# Side-chain changes in a minibinder against ribosomal protein bS20

The target was small ribosomal subunit protein bS20 from Treponema sp.

Target sequence: MSVHSSADKRHVQSLVRRMRNRRVKSQVHTSGRKFLEAIKAKDQETAAACLKSLQAEIDAAKSKGVVKANAASRKKSRMYKLFNKTFAKAE

Starting binder sequence: SLIAFAESIARRAERMLRSGRTSPPEADDLMTEVETLIVQVGEVVPLTEEDIARIEEVDDAGDEDLDDPASMRRFLRLQKEFAEYLAEKVRRAQ

Co-folded model of the target and the binder:
Amino acid sequence: MSVHSSADKRHVQSLVRRMRNRRVKSQVHTSGRKFLEAIKAKDQETAAACLKSLQAEIDAAKSKGVVKANAASRKKSRMYKLFNKTFAKAE
Amino acid sequence: SLIAFAESIARRAERMLRSGRTSPPEADDLMTEVETLIVQVGEVVPLTEEDIARIEEVDDAGDEDLDDPASMRRFLRLQKEFAEYLAEKVRRAQ
């Protein structure tokens, strides 16, 4: 009798989901770190490229349900504000 | 100065905690200042793996529902504590 087969399957699926969510979060953190390093270096071109990548990772995290829509929008807004503050006078 | 900047962020976070009426946009504005502080500190002192873990903890707190008062308080508290931590880190490096 496989009394707990469905519960066992759900436990394993829950573990896999948590590991995937952690990996998705780690990808966002990595992209965020690269963006901040470009900001620190005052390299506007690199920072702009990193910002695009960061936005894509944030959007992917939102699509996967790891980050709620509001949180994703707030995080992107903060990154744009930091970018604009850093390079406000650049043409 | 960098220490004064960090301390002003910590004081602002404390005022926001005491008011209990901070909106998510206001908390995000403070976080933008914290991010600016992180960049500036990193220019003068190497950021360790522990520092990176702290940055990620504050960032993750901001991903919570900030309309929830407990989540907002945690986010503000972590911002205050990290700003204080960075002020001390710079102070020690001098």

All structures and binding outcomes described here were predicted by computer, and none was measured.

## Serine in place of Asp28

The binder with serine in place of Asp28 was flagged as probably far looser than the starting design. In the binder's second helix, Asp28 had rested against the target's Arg74 and Arg78 and formed salt bridges with both. Serine is short and uncharged, so it probably could not replace those pairings, although the variant could not be placed reliably on the target. The starting sequence remained the working design.

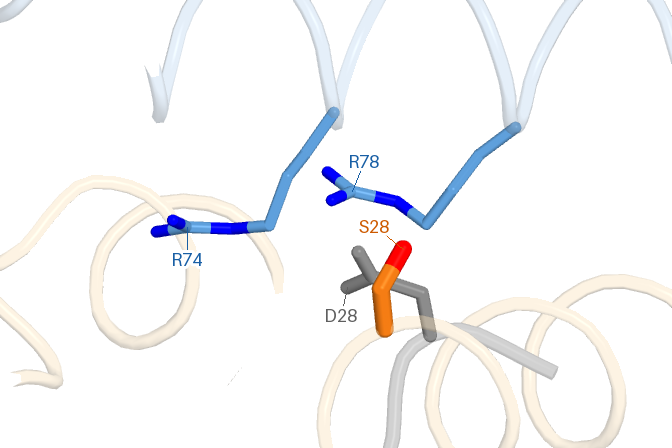
Serine in place of Asp28 near the target's Arg74 and Arg78, with the old side chain gray, the new one orange and target residues blue. Here and below, any dashes link polar atoms that lie close in one sampled model; the text follows the consensus of the predictions, so the two can differ.

## Isoleucine in place of Leu66

With isoleucine in place of Leu66, the binder was predicted to be a looser partner. Leu66, in a binder loop, had leaned on the target's Arg74. Isoleucine is similarly hydrophobic but branches closer to the backbone, which may have spoiled the fit. No dependable model of the complex emerged to check this, and the change was dropped.

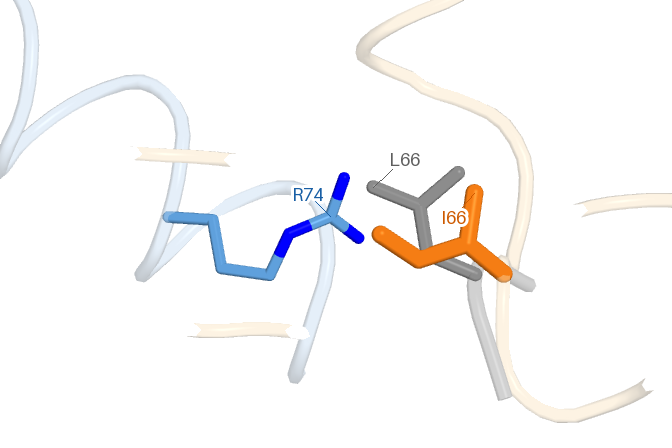
Isoleucine in place of Leu66, beside the target's Arg74.

## Aspartate in place of Glu35, proline in place of Asp63

Once aspartate replaced Glu35 and proline replaced Asp63, the predicted interaction weakened sharply. Glu35, in the second helix, had paired with the target's Arg78, and Asp63, in the third, with its Lys25 and Lys75. A shorter acid might have fallen short, or proline might have distorted the helix. The variant's placement was uncertain, and neither change was kept.

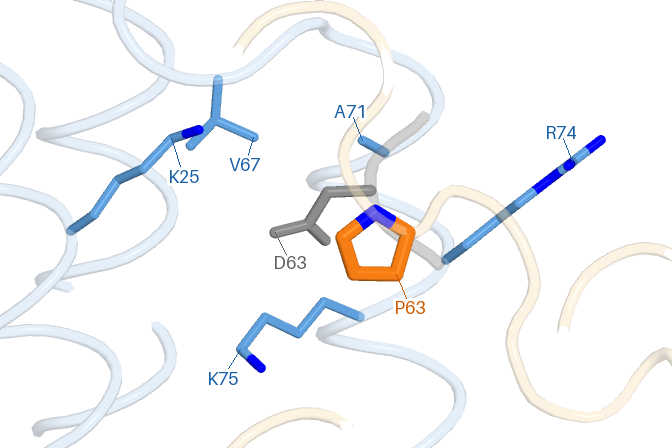
Proline in place of Asp63, with the target's Lys25, Arg74 and Lys75.

## Lysine in place of Glu35, proline in place of Asp60

Lysine in place of Glu35 with proline in place of Asp60 likely disfavored complex formation strongly, and both were discarded. The first reversed a charge that had faced the target's Arg78. The second removed the acid that had bonded to its Lys25 and His29, and put a helix breaker into the binder's third helix. Either could have done the damage, and no trustworthy structure showed which.

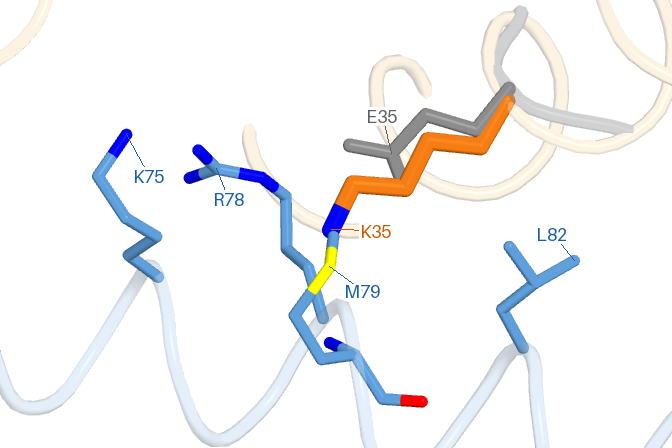
Lysine in place of Glu35, overlaid on the working design's pose near the target's Lys75, Arg78 and Met79.

## Aspartate in place of Glu64, isoleucine in place of Leu66

The variant with aspartate in place of Glu64 and isoleucine in place of Leu66 was predicted to be looser than the working design, and was set aside. Both loop positions still touched the target's Arg74. Elsewhere, binder Glu35 gained contact with target Met79, while binder Asp59 lost its salt bridge to target Arg78, perhaps the costlier side of the exchange.

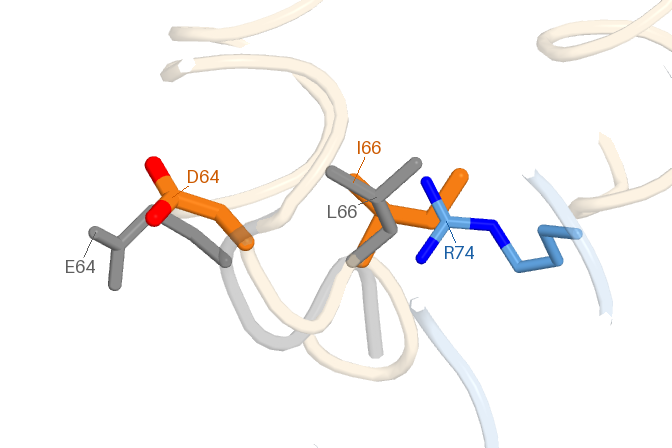
Aspartate in place of Glu64 and isoleucine in place of Leu66, around the target's Arg74.

## Tyrosine in place of Thr36, serine in place of Glu56

Given tyrosine in place of Thr36 and serine in place of Glu56, the binder was expected to hold the target more loosely. Thr36, in the second helix, had only grazed the target's Leu82 and Lys85, while Glu56, in the third, had lain against its His29. Tyrosine may have been too bulky or serine too small, but the binding arrangement was unresolved. Neither was retained.

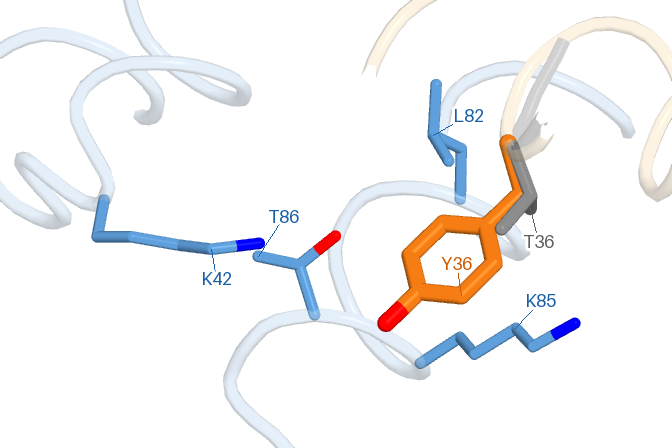
Tyrosine in place of Thr36, overlaid on the working design's pose near the target's Leu82 and Lys85.

## Asparagine in place of both Glu56 and Ser71

Once asparagine replaced both Glu56 and Ser71, the computed interaction strengthened greatly. Asn56 lay against the target's His29, as glutamate had, and position 71, in the binder's fourth helix, made no lasting target contact before or after. A neutral amide may have suited His29 better, but the contacts did not explain the gain, and neither change was tried alone. Both entered the working design.

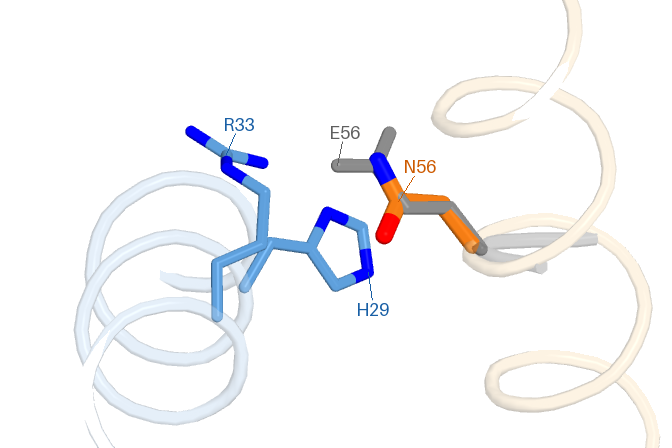
Asparagine in place of Glu56, with the target's His29 and Arg33.

## Aspartate in place of Glu35, arginine in place of Asp63

Aspartate in place of Glu35 with arginine in place of Asp63 was predicted to disfavor complex formation heavily. The binder sat differently, giving up these positions' salt bridges to the target's Arg78, Lys25 and Lys75. Asp35 instead met target Val16 and paired with Arg23, while Arg63 lay against target Arg22, Arg23 and Ser26, its positive charge close to that of Arg22. This seemed a poor electrostatic trade, and the variant was dropped.

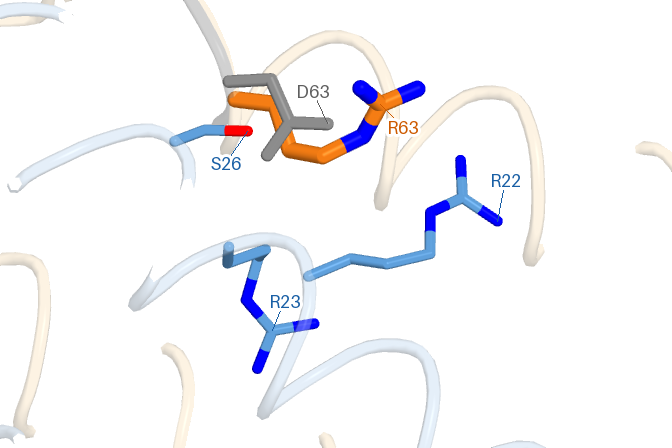
Arginine in place of Asp63 near the target's Arg22, Arg23 and Ser26, with the previous binder overlaid on the new pose.

## Aspartate in place of Glu64

Aspartate in place of Glu64, now alone, was flagged as probably binding far more loosely than the working design, and was rejected. The backbone hydrogen bond to the target's Arg74 survived, and contacts appeared from binder Glu35 to target Arg78 and Met79, and from binder Gly42 to target Lys40. However, binder Glu43 left that lysine, and binder Asp59 again lost its bridge to Arg78. Shortening a loop side chain may therefore have shifted contacts well beyond the loop.

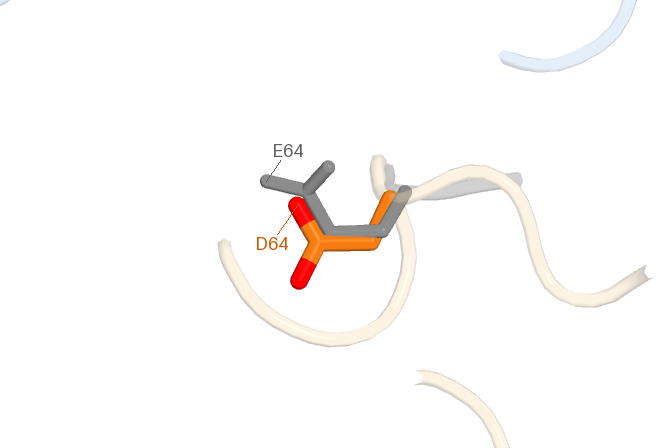
Aspartate in place of Glu64, with no target residue near enough to be drawn.

## Tryptophan in place of Ile52

With tryptophan in place of Ile52, the binder was predicted to be a tighter partner. From the third helix, isoleucine had touched the target's Arg33, and the broad indole ring reached its Leu36 as well. Binder Glu49 also gained a salt bridge to Arg33. Covering more nonpolar surface beside a new charge pair plausibly accounted for the improvement, and Trp52 joined the working design.

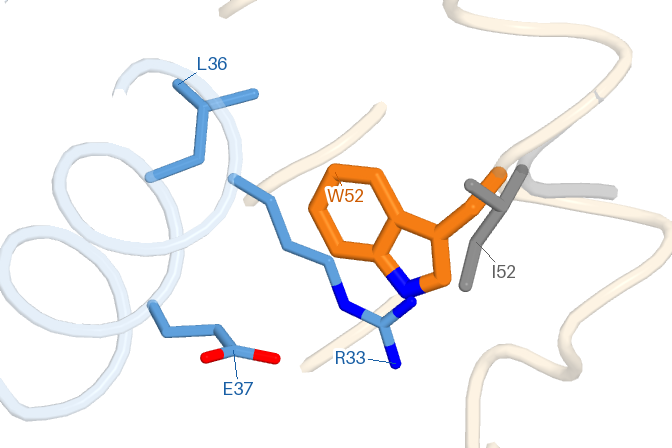
Tryptophan in place of Ile52, with the target's Arg33, Leu36 and Glu37.

## Glutamate in place of Asp59

After glutamate replaced Asp59, the modelled interaction persisted essentially unaltered. Either acid at this third-helix position bridged the target's Lys75 and Arg78, suggesting that the site tolerated extra length when the charge was preserved. Binder Asp63 gained packing against Lys75, while binder Thr32 lost touch with target Lys81. Asp59 stayed.

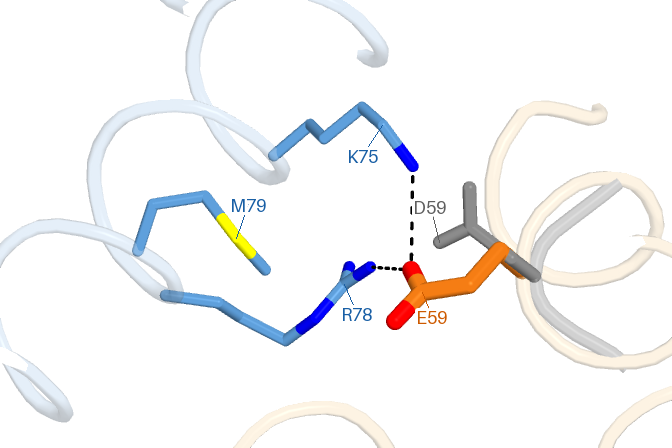
Glutamate in place of Asp59, with the target's Lys75, Arg78 and Met79.

## Leucine in place of Thr36

Leucine in place of Thr36 likely left complex formation unaffected. In the working design, threonine had hydrogen-bonded to the target's Lys85. Leucine settled against target Leu82 instead, as did binder Thr32. The added packing apparently offset the lost polar bond without bettering it, so Thr36 remained.

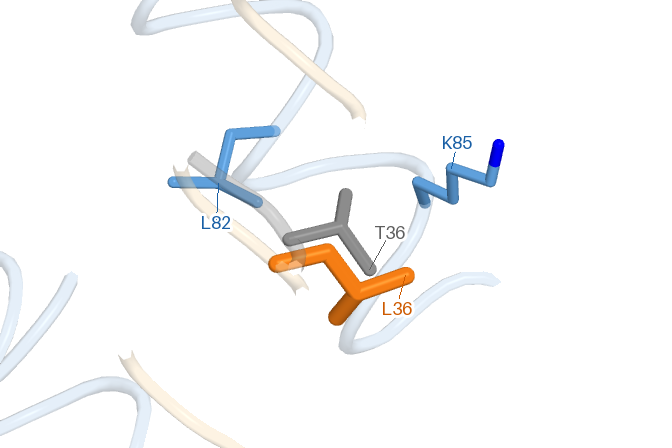
Leucine in place of Thr36, beside the target's Leu82 and Lys85.

## Aspartate in place of Glu43, proline in place of Glu49

The variant with aspartate in place of Glu43 and proline in place of Glu49 was indistinguishable from the working design in predicted binding. Asp43, in the second helix, lost the salt bridge to the target's Lys42 and only brushed its Lys40. Pro49, in the third, gave up the bridge to target Arg33. Both bridges thus seemed dispensable, as charge pairs exposed to water often are. Neither change was adopted.

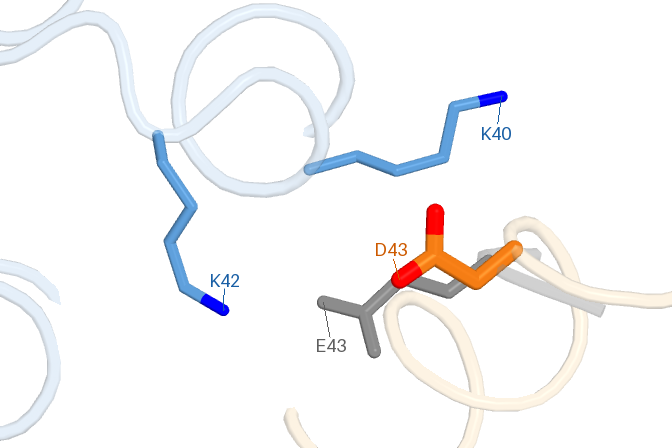
Aspartate in place of Glu43, near the target's Lys40 and Lys42.

## Leucine in place of Glu43, aspartate in place of Glu49

With leucine in place of Glu43 and aspartate in place of Glu49, the binder was expected to be much the same partner. Leucine still lay against the target's Lys40 but could not pair with its Lys42, and the shorter acid at position 49 still reached target Arg33. The working design kept both glutamates.

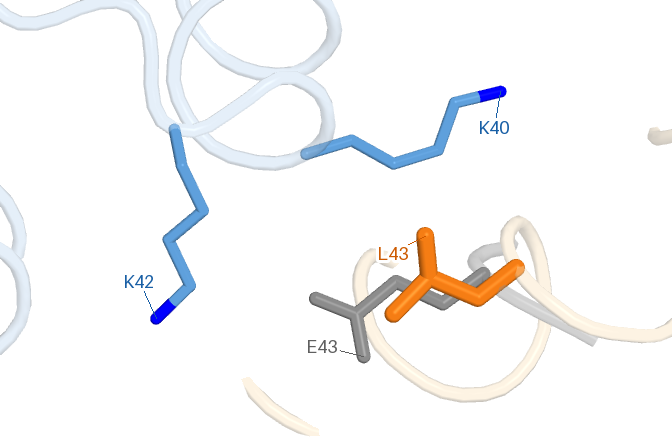
Leucine in place of Glu43 in the double variant, near the target's Lys40 and Lys42.

## Leucine in place of Glu43

When leucine in place of Glu43 was introduced alone, the predicted interaction held steady. Contact with the target's Lys40 again survived while the bridge to its Lys42 disappeared. Lysine's long hydrocarbon stem can accommodate a nonpolar neighbor, which may explain the tolerance. The change was not carried forward.

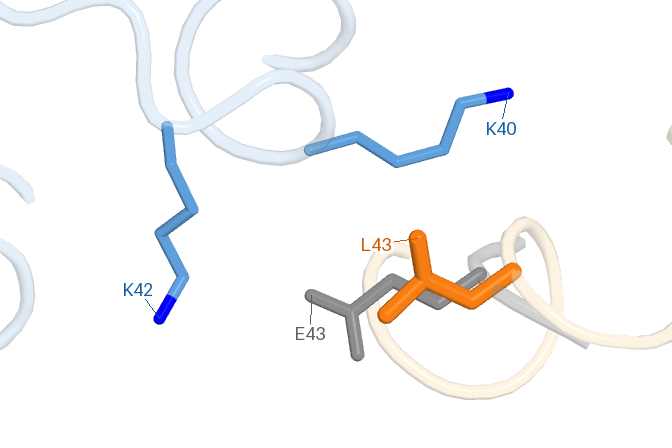
Leucine in place of Glu43 alone, near the target's Lys40 and Lys42.

## Leucine in place of Glu43, serine in place of Asp63

Leucine in place of Glu43 with serine in place of Asp63 likely made little difference to complex formation, and neither was kept. Leu43 behaved as before. Ser63 only skimmed the target's Val67, Ala71 and Lys75, surrendering the bridges to its Lys25 and Lys75, and binder Asp60 also lost its bridge to Lys25. Missing charge at position 63 was therefore an unlikely sole cause of the earlier setbacks involving proline and arginine.

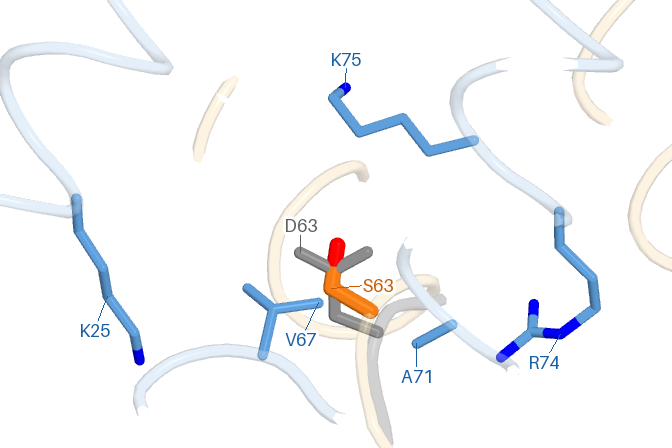
Serine in place of Asp63, with the target's Lys25, Val67, Ala71 and Lys75.

## Tryptophan in place of Asp60

The variant with tryptophan in place of Asp60 was flagged as probably looser than the working design. The ring pressed against the target's Lys25 and His29 but replaced neither the salt bridge to the first nor the hydrogen bond to the second. Binder Asp63 lost its Lys25 bridge too. Since the preceding variant had tolerated losing both bridges, the missing hydrogen bond or the ring's bulk seemed the likelier cause. Asp60 stayed.

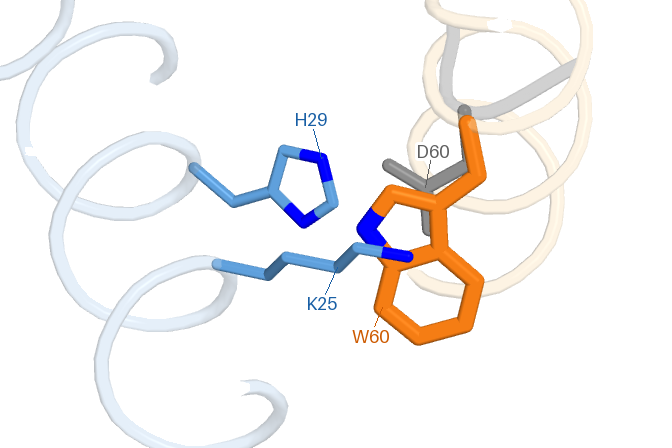
Tryptophan in place of Asp60, beside the target's Lys25 and His29.

## Glutamate in place of Asp29

With glutamate in place of Asp29, the binder was predicted to be an essentially unchanged partner. The longer second-helix acid lost the salt bridge to the target's Lys81 and found no stable substitute, and binder Thr32 also parted from that lysine. These contacts appeared to contribute little, and the change was not taken up.

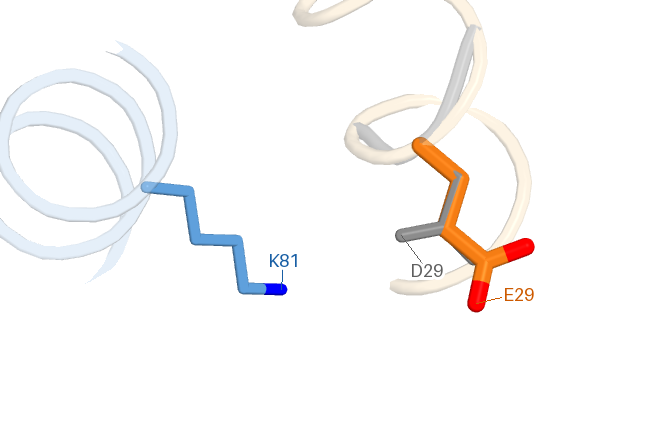
Glutamate in place of Asp29, near the target's Lys81.

## Leucine in place of Asp63

Once leucine replaced Asp63, the computed interaction remained about the same. Leucine exchanged salt bridges with the target's Lys25 and Lys75 for packing against its Val67, Ala71 and Lys75, and binder Asp60 lost its Lys25 bridge. Because serine had also been tolerated, the position seemed permissive, with no need for the extra packing. Asp63 was retained.

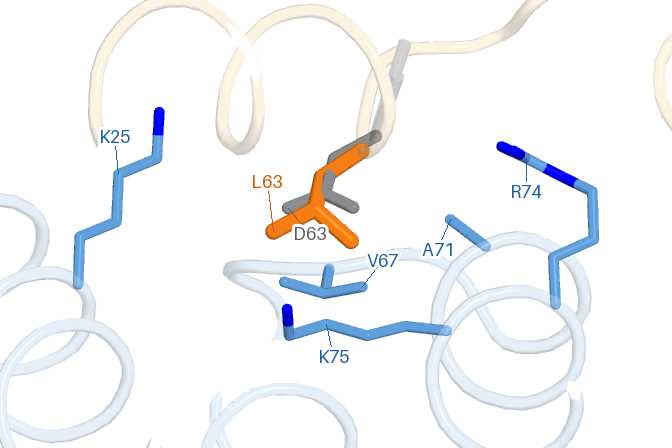
Leucine in place of Asp63, with the target's Lys25, Val67, Ala71 and Lys75.

## The final design and what the predictions favored

The best design carried tryptophan in place of Ile52 and asparagine in place of both Glu56 and Ser71, and was predicted to bind far better than the start.

Final binder sequence: SLIAFAESIARRAERMLRSGRTSPPEADDLMTEVETLIVQVGEVVPLTEEDWARINEVDDAGDEDLDDPANMRRFLRLQKEFAEYLAEKVRRAQ

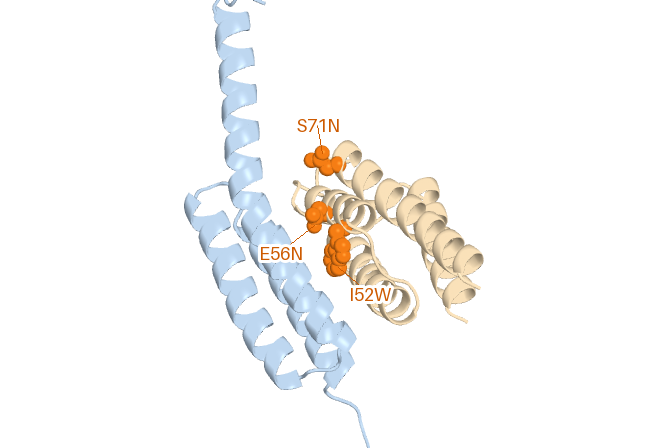
The final complex, with the target pale blue, the binder pale orange and side chains that differ from the start as orange spheres.

The predictions favored a binder that met the target's positively charged Arg74, Lys75 and Arg78 with acids: aspartate at 28, either acid at 59, and probably glutamate at 35, which was never changed alone. They also favored a large aromatic side chain at 52 against target Arg33 and Leu36, aspartate over tryptophan at 60 beside target His29, and the asparagines at 56 and 71 taken together. Binder positions 29, 36, 43, 49 and 63 each accepted some substitutions without gain.

The changes to avoid, by these predictions, were removing the acid at 28, shortening Glu64 and swapping Leu66 for isoleucine in the loop beside target Arg74. Proline at 60 or 63 and positive charge at 35 or 63 were also suspect, though each appeared only alongside another change.